Engineer: The target is a tail assembly chaperone, or possibly one domain of it: MSDFEYGGHQYSIGKLSAFKQLHVARRVAPILTGLADMAMASEGKTLDFKQAVEPMVLAVSKLSDEDTELIIGTCLGVVSRKTGNKTAAPVFSSGNCMFDDIDMVGLLRLTAEVIKVNLGNTFSALLTAGQ

The starting design is a 72-residue minibinder: MNEEEKEKEKEEVRRKIRRIKKLAQLKHFLRMDFLYPGKSEEEIEEFFKEFDKHLNEYLEELEKRELEEVEN

Backbone model:
Amino acid sequence: MSDFEYGGHQYSIGKLSAFKQLHVARRVAPILTGLADMAMASEGKTLDFKQAVEPMVLAVSKLSDEDTELIIGTCLGVVSRKTGNKTAAPVFSSGNCMFDDIDMVGLLRLTAEVIKVNLGNTFSALLTAGQ
Amino acid sequence: MNEEEKEKEKEEVRRKIRRIKKLAQLKHFLRMDFLYPGKSEEEIEEFFKEFDKHLNEYLEELEKRELEEVEN
């Protein structure tokens, strides 16, 4: 479990099961396609932003609305917000965000933190191995 | 294809573009230090500005092209 501060609140980031990690990873990998090209370019090559953007857009375009909901819902399902000295409440329950002060940007920020904590080694290997 | 079917297909294109924009925002939050060895914070911010510029231009051209294909 990992702690994360955002927007004046403390969050606990839980662990995804291996099966959930697989489902999230295979859908998030297309989003990182352009970043892999940038990591390769940082090794002395001139970065061509147009060439970095096109693969990411094409790969992400294959993701459905259901895929988007799965990424966010699965990740937020392991996030809790600290509500008192020794109390916490889930951020996501029954397909709904339980806190009205969290907007779409906040949901994506928390989703990304779950991805970093649970899949950071997977994506680190993917992005550095492409060098 | 009649006009009602064309408008439905156009909305599907617009929905797709909006979804890609939403999902692409994750890259800003999936920024991990090992991706940018030897880069200053200022250099990384300039990269993201340029990447977003090209991303937005690409998505505008893609949307225009696909909407035109629905019309034809």
């Amino acid at each position: 479990m990992s702690d994360f501060e955002y927007g004046g609140h403390q969050y606990s980031i839980g662990k995804l099961s291996a099966f959930k990690q697989l489902h999230v990873a295979r859908r998030v990998a297309p989003i990182l396609t352009g970043l892999a090209d940038m990591a390769m370019a940082s090794e002395g090559k001139t970065l061509d932003f147009k060439q970095a953007v096109e693969p990411m857009v094409l790969a992400v375009s294959k993701l459905s609305d259901e895929d988007t909901e799965l990424i966010i819902g699965t990740c937020l399902g392991v996030v809790s917000r600290k509500t008192g000295n020794k109390t916490a409440a889930p951020v996501f329950s029954s397909g709904n965000c339980m806190f009205d002060d969290i907007d779409m940007v906040g949901l994506l920020r928390l989703t990304a933190e779950v991805i970093k904590v649970n899949l950071g080694n997977t994506f680190s290997a993917l992005l550095t191995a492409g060098q | 294809m009649n006009e009602e079917e064309k408008e439905k297909e156009k909305e599907e294109v617009r929905r797709k573009i909006r979804r890609i924009k939403k999902l692409a925002q994750l890259k800003h939050f999936l920024r991990m230090d090992f991706l940018y060895p030897g880069k200053s914070e200022e250099e990384i911010e300039e990269f993201f500005k340029e990447f977003d510029k090209h991303l937005n231009e690409y998505l505008e051209e893609l949307e225009k092209r696909e909407l035109e294909e629905v019309e034809n």

What does the site look like?

Analyst: It is largely helical and hydrophobic. Binder helix 1 lies along target I31, V60, L63, L108 and A112, with the charged D65 and K116 nearby. Binder helix 2 covers target F49, V53, M56 and V57. All structures and binding outcomes here are computed predictions, not measurements.

Engineer: Call the best design so far the parent. What does R19→V + L55→I do?

Analyst: It is expected to reduce affinity sharply. In the parent, binder R19 forms a salt bridge with target D65 and a hydrogen bond to the target's L63 backbone, neither of which a valine side chain can make. Binder L55 rests against target V53 and M56. The variant has no reliable placement, so either substitution could be responsible.

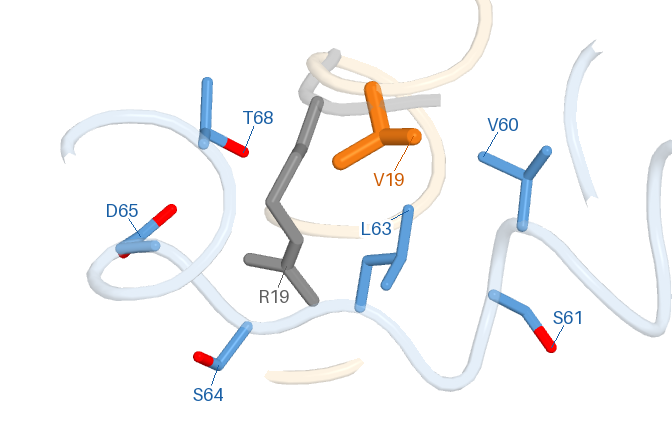
R19→V overlaid on the parent's pose near target L63 and D65, with the old side chain gray, the new one orange and target residues blue. Here and below, any dashes link polar atoms that lie close in one sampled model; the text follows the consensus of the predictions, so the two can differ.

Engineer: And F51→L + Y58→W?

Analyst: That ranks far worse, with no dependable binding geometry. Binder F51 normally meets target F49, A52, V53 and M56, while binder Y58 covers target V53, E54 and V57. Shrinking one side chain and enlarging the other may spoil the fit along that helix.

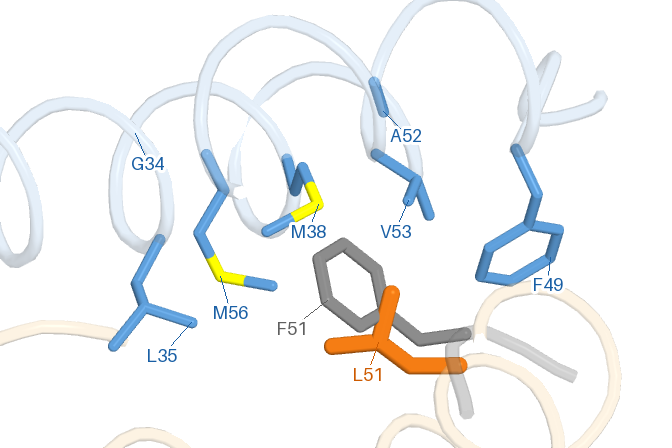
F51→L beside target F49, V53 and M56.

Engineer: What about L30→F + F51→E?

Analyst: It is predicted to diminish binding greatly, and the pose is uncertain. Phenylalanine may crowd the space binder L30 occupies among target L32, A112 and I115, while glutamate would bring charge to the nonpolar patch under binder F51.

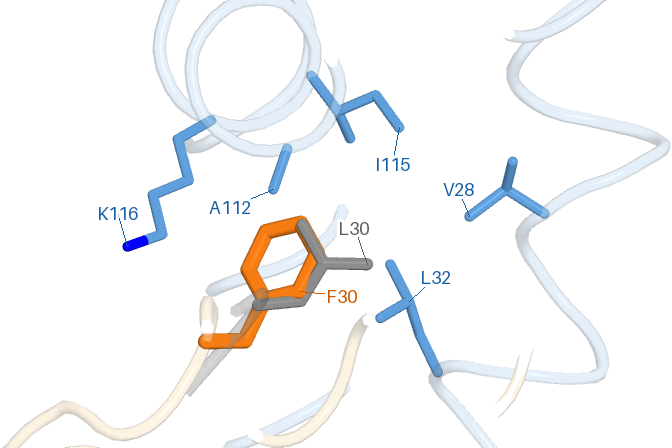
L30→F among target L32, A112 and I115.

Engineer: How does L30→Y + E50→L fare?

Analyst: Far worse in the ranking, again without a credible pose. Another ring at binder position 30 suggests limited room there, but binder E50, which lies against target F49, also changes.

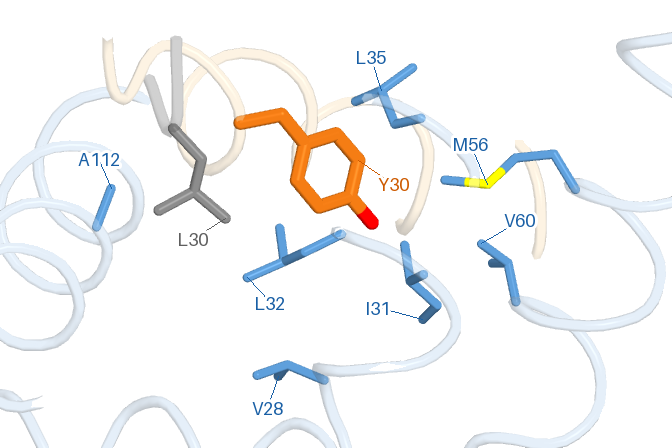
L30→Y with target V28, I31 and L32.

Engineer: What happens with L26→I + L35→E?

Analyst: It is computed to be unfavorable. Binder L26 sits against target I31, L108 and T111, whereas isoleucine only grazes target T111, A112 and I115, perhaps because it branches nearer the backbone. Binder position 35 makes only faint contact before and after, though its new charge could matter too.

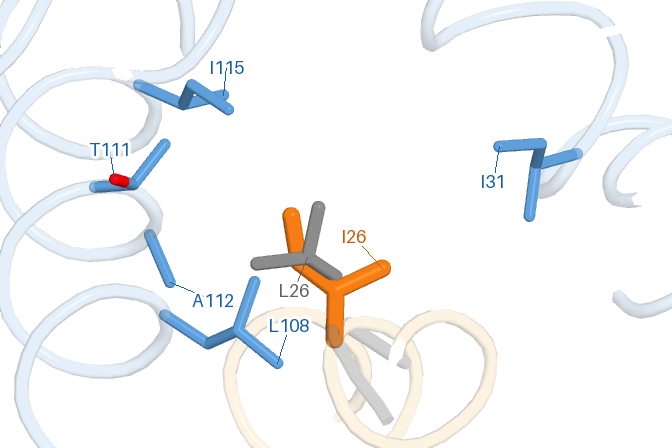
L26→I near target I31, L108 and T111.

Engineer: And R31→K + F34→L?

Analyst: Predicted binding is essentially unchanged, so the parent stays. Lysine engages target K116 more than arginine does, while leucine has a lighter hold than phenylalanine on target S124 and L127. The effects may cancel, or both may be small.

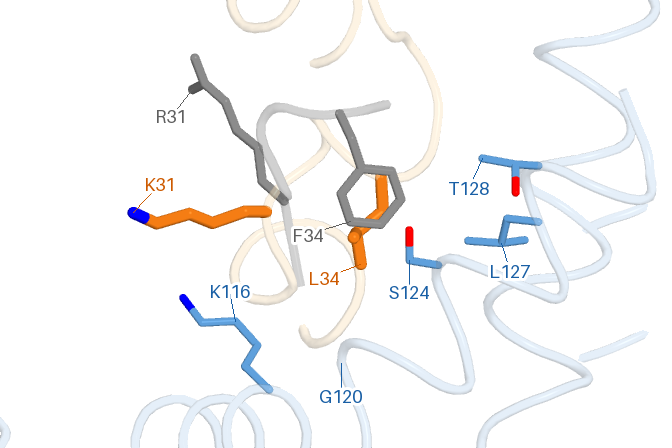
R31→K + F34→L beside target K116, S124 and L127.

Engineer: What does A24→P + F29→M give?

Analyst: A large expected reduction in affinity, with no trustworthy pose. Binder A24 only brushes target M56, but proline could distort helix 1. Methionine also replaces a ring that spans target V105, L108, R109 and A112.

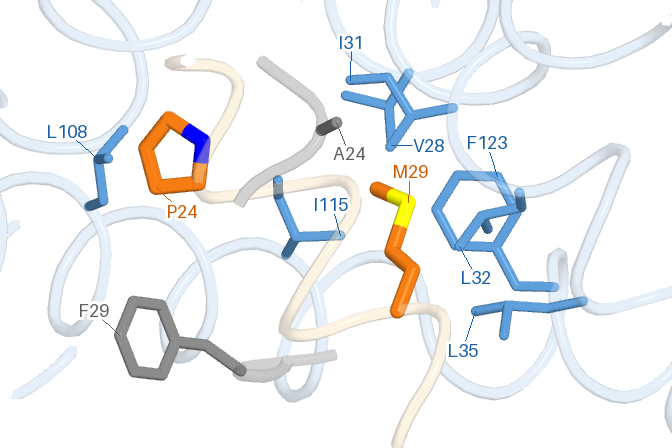
A24→P + F29→M overlaid on the parent's pose, with target I31, L32 and L108.

Engineer: How about L23→Y + Y58→L?

Analyst: It ranks worse, and its placement is unresolved. Binder L23 nestles among target I31, V60, L63 and T68, where tyrosine may be too bulky. Leucine at binder position 58 would probably cover less of target V53 and V57.

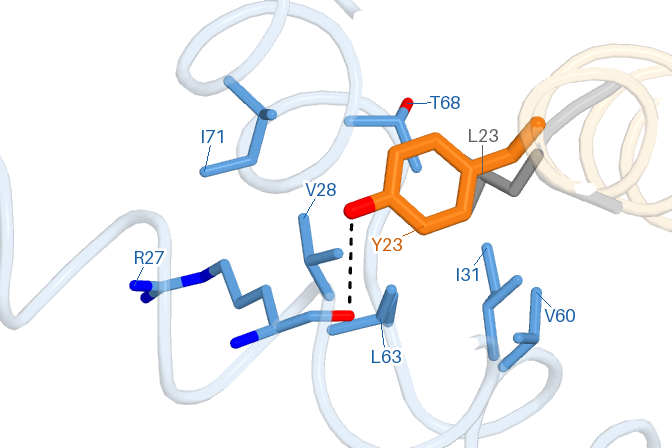
L23→Y among target I31, V60, L63 and T68.

Engineer: And R31→L + F34→L?

Analyst: This is predicted to boost binding and becomes the parent. Binder position 31 trades a glancing contact with target K116 for hydrophobic contact with target L35. Binder L34 only skims target L127, and binder K27 gains contact with target I31. The earlier lysine variant also has F34→L, so the advantage over it comes from leucine at 31, plausibly because it suits that nonpolar surface.

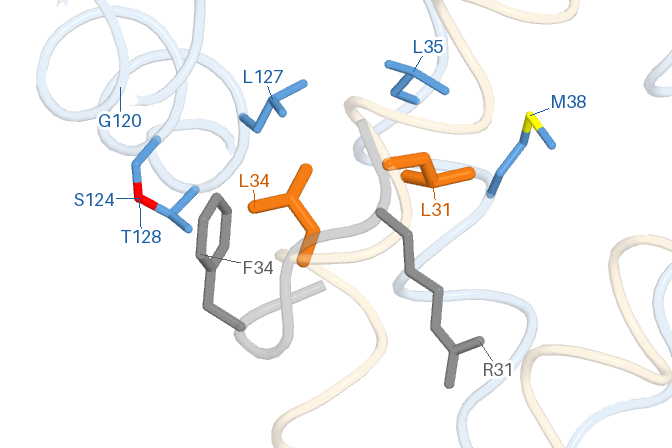
R31→L + F34→L with target L35, M38 and L127.

Engineer: On that parent, what does R19→E + L26→F do?

Analyst: It is computed to be strongly unfavorable, leaving no convincing pose. Glutamate would replace the salt bridge to target D65 with like-charge repulsion. Phenylalanine may also be too large where binder L26 meets target T111, A112 and I115.

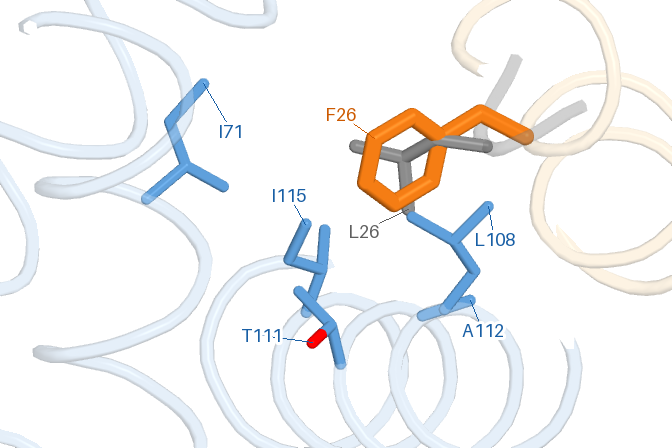
L26→F near target T111, A112 and I115.

Engineer: What about R15→K + H54→F?

Analyst: It is expected to reduce affinity. Binder R15 forms a salt bridge with target D65, which the shorter lysine scarcely reaches. At binder position 54, both rings contact target F49. The lost bridge is the more visible explanation, though it is not isolated.

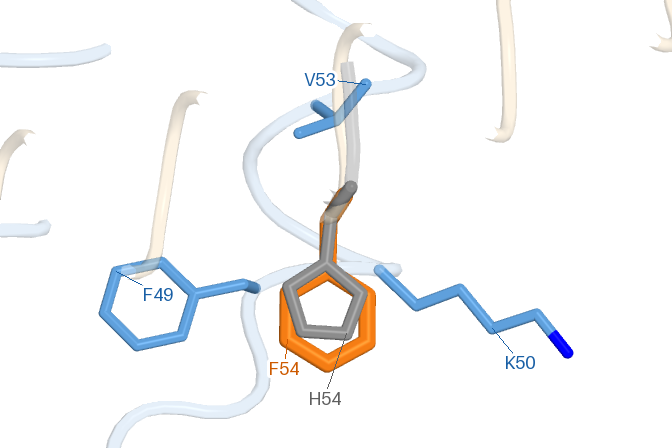
H54→F beside target F49, K50 and V53.

Engineer: And L23→M + L26→R?

Analyst: That ranks far worse and cannot be placed reliably. Arginine would push a charge into binder L26's mostly nonpolar seat at target T111, A112 and I115. Flexible methionine may also fit target V60, L63 and T68 less neatly than leucine.

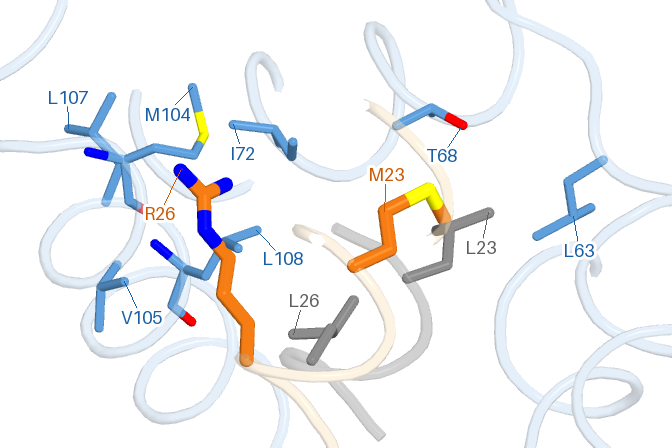
L23→M + L26→R overlaid on the parent's pose, near target L63, T68 and L108.

Engineer: How does F29→E + L59→M fare?

Analyst: Binding is predicted to diminish steeply, with the geometry left uncertain. Binder F29 covers target V105, L108, R109 and A112. Glutamate might pair with that arginine, but would give up the ring's hydrophobic surface. Replacing binder L59, next to target V57, may contribute.

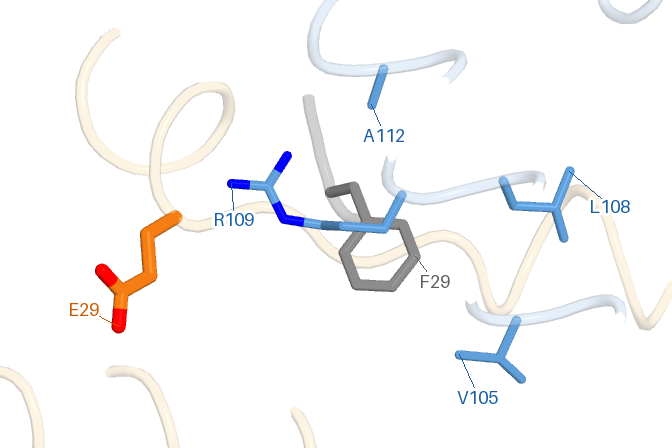
F29→E overlaid on the parent's pose, beside target V105, L108 and R109.

Engineer: What happens with F47→H + H54→Y?

Analyst: It is expected to enhance affinity greatly and is carried forward as the parent. Binder H47 keeps contact with target F49 but loses target L47, while position 54 shifts from target F49 to K50. Elsewhere, binder K27, H28 and E41 gain contacts with target V60, F49 and F4, respectively. The interface may settle differently as a whole, and neither substitution can take sole credit.

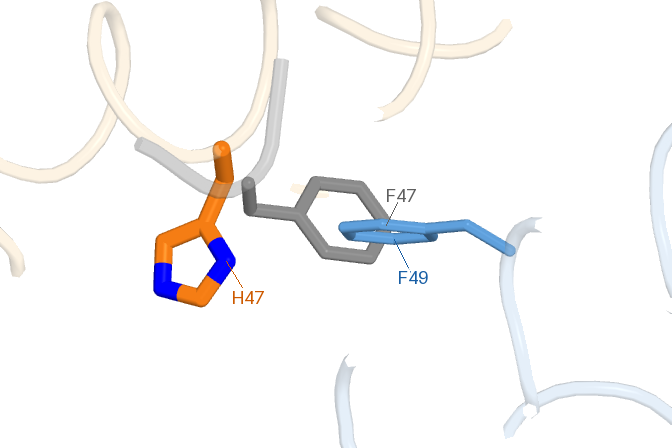
F47→H beside target F49, with the earlier binder overlaid on the new pose.

Engineer: And E50→G + F51→I?

Analyst: It ranks far worse. Glycine loses binder E50's hydrogen bond to target T46 and may loosen helix 2. Isoleucine touches target M38 and F49, but gives up the ring's contacts with target V53 and M56.

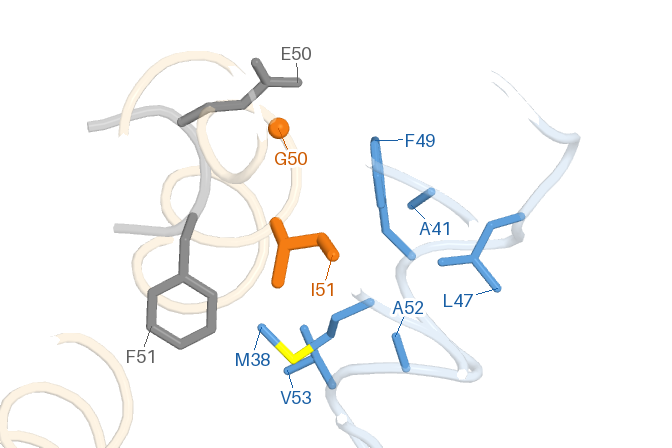
E50→G + F51→I near target M38, F49 and V53, with the earlier binder overlaid on the new pose.

Engineer: What does Q25→M + E41→K do?

Analyst: The pair is computed to be unfavorable. Methionine keeps contact with target L108 and adds V105. However, binder E41 touches target F4 and forms a salt bridge with target R109, while lysine finds no lasting partner. That loss plausibly outweighs the added contact.

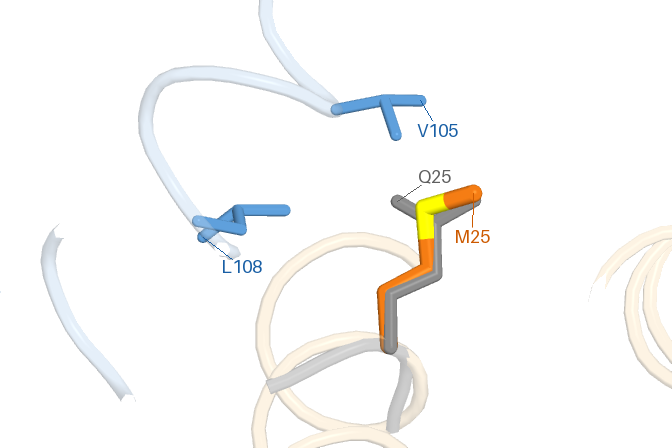
Q25→M beside target V105 and L108.

Engineer: How about K22→M + K27→A?

Analyst: It ranks about level, and the parent is kept. Methionine retains target M104 but loses L108. Alanine gives up a hydrogen bond to the target's I31 backbone and only brushes target I31, M56 and V60. New contacts may compensate, including binder L26 with target L108 and binder M32 with target F49.

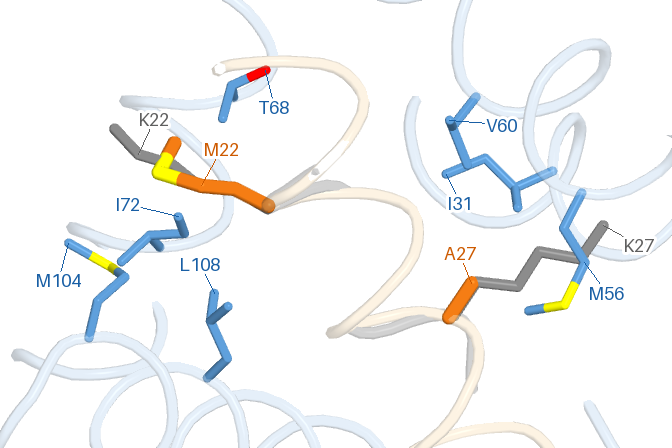
K22→M + K27→A with target I31, V60, M104 and L108.

Engineer: And L30→I + L55→K?

Analyst: It is predicted to diminish binding substantially. Isoleucine keeps leucine's contacts with target L32, A112 and I115, and lysine makes fuller contact than binder L55, lying against target V53 and M56. Those contacts alone don't explain the drop. Charge on a nonpolar patch may be costly, as may the contacts lost by binder K27, H28 and E41.

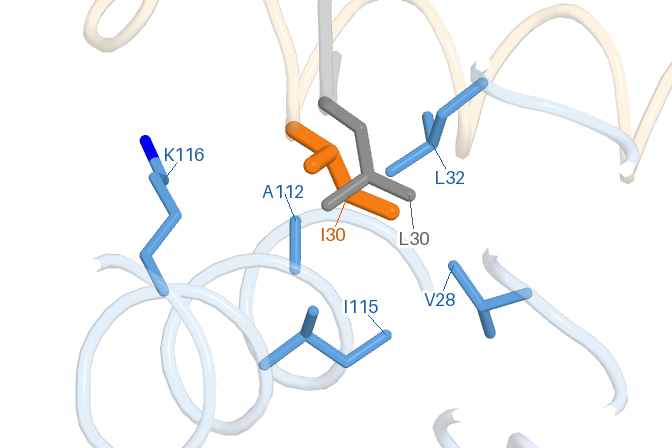
L30→I among target L32, A112 and I115.

Engineer: What about L26→A + E41→M?

Analyst: Affinity is expected to fall sharply, and no reliable pose emerges. Alanine would leave a gap where binder L26 meets target T111 and A112, and methionine cannot keep the salt bridge to target R109. Either could drive the result.

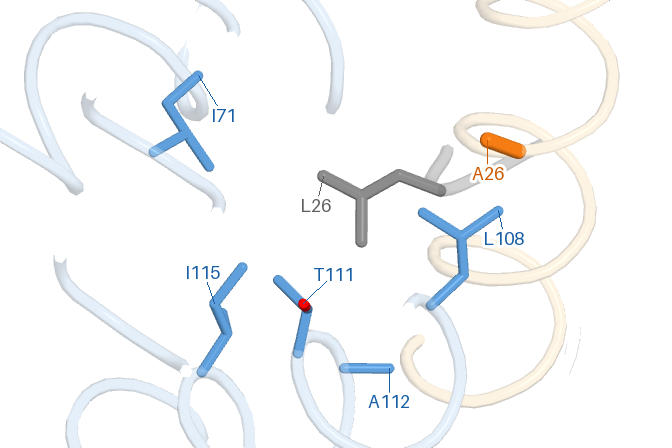
L26→A near target L108, T111 and A112.

Engineer: Which design is best overall?

Analyst: The one carrying R31→L + F34→L + F47→H + H54→Y. It ranks far better than the start and has a confidently predicted interface.

Its sequence is: MNEEEKEKEKEEVRRKIRRIKKLAQLKHFLLMDLLYPGKSEEEIEEHFKEFDKYLNEYLEELEKRELEEVEN

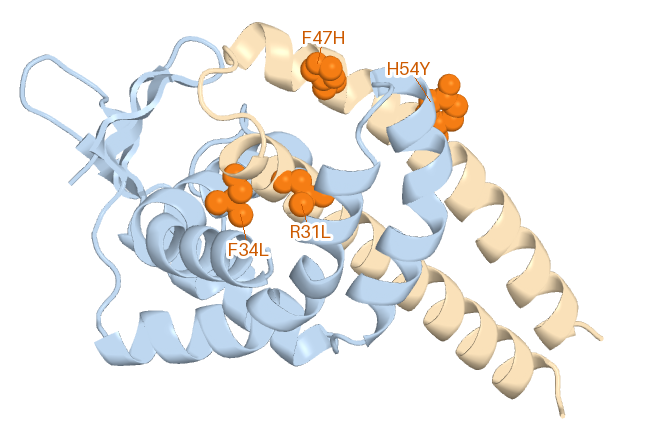
The whole final complex, with the target pale blue, the binder pale orange and side chains that differ from the start as orange spheres.

Engineer: So what does this target want from a binder?

Analyst: The predictions favor a closely fitted hydrophobic face flanked by complementary charges. On binder helix 1, that means leucines at 23, 26 and 30, facing target L63, T111 and L32, respectively, and phenylalanine at 29 over target V105 and L108. Leucine is favored over lysine at binder position 31, which meets target M38 in the final design.

On helix 2, the favored arrangement keeps binder F51 and Y58 along target F49, V53, M56 and V57, with binder H47 and Y54 together offering polar rings to target F49 and K50. Around this core, binder R15 and R19 pair with target D65, binder E41 pairs with target R109, and binder E50 hydrogen-bonds to target T46. Binder positions 22, 27 and 34 appear more tolerant.

The predictions argue against reversing those salt-bridging charges, putting charge at binder positions 26, 29, 51 or 55, resizing or rebranching the core leucines, and placing proline or glycine within the contact helices. Because the substitutions come in pairs, most of these single-position preferences remain inferences.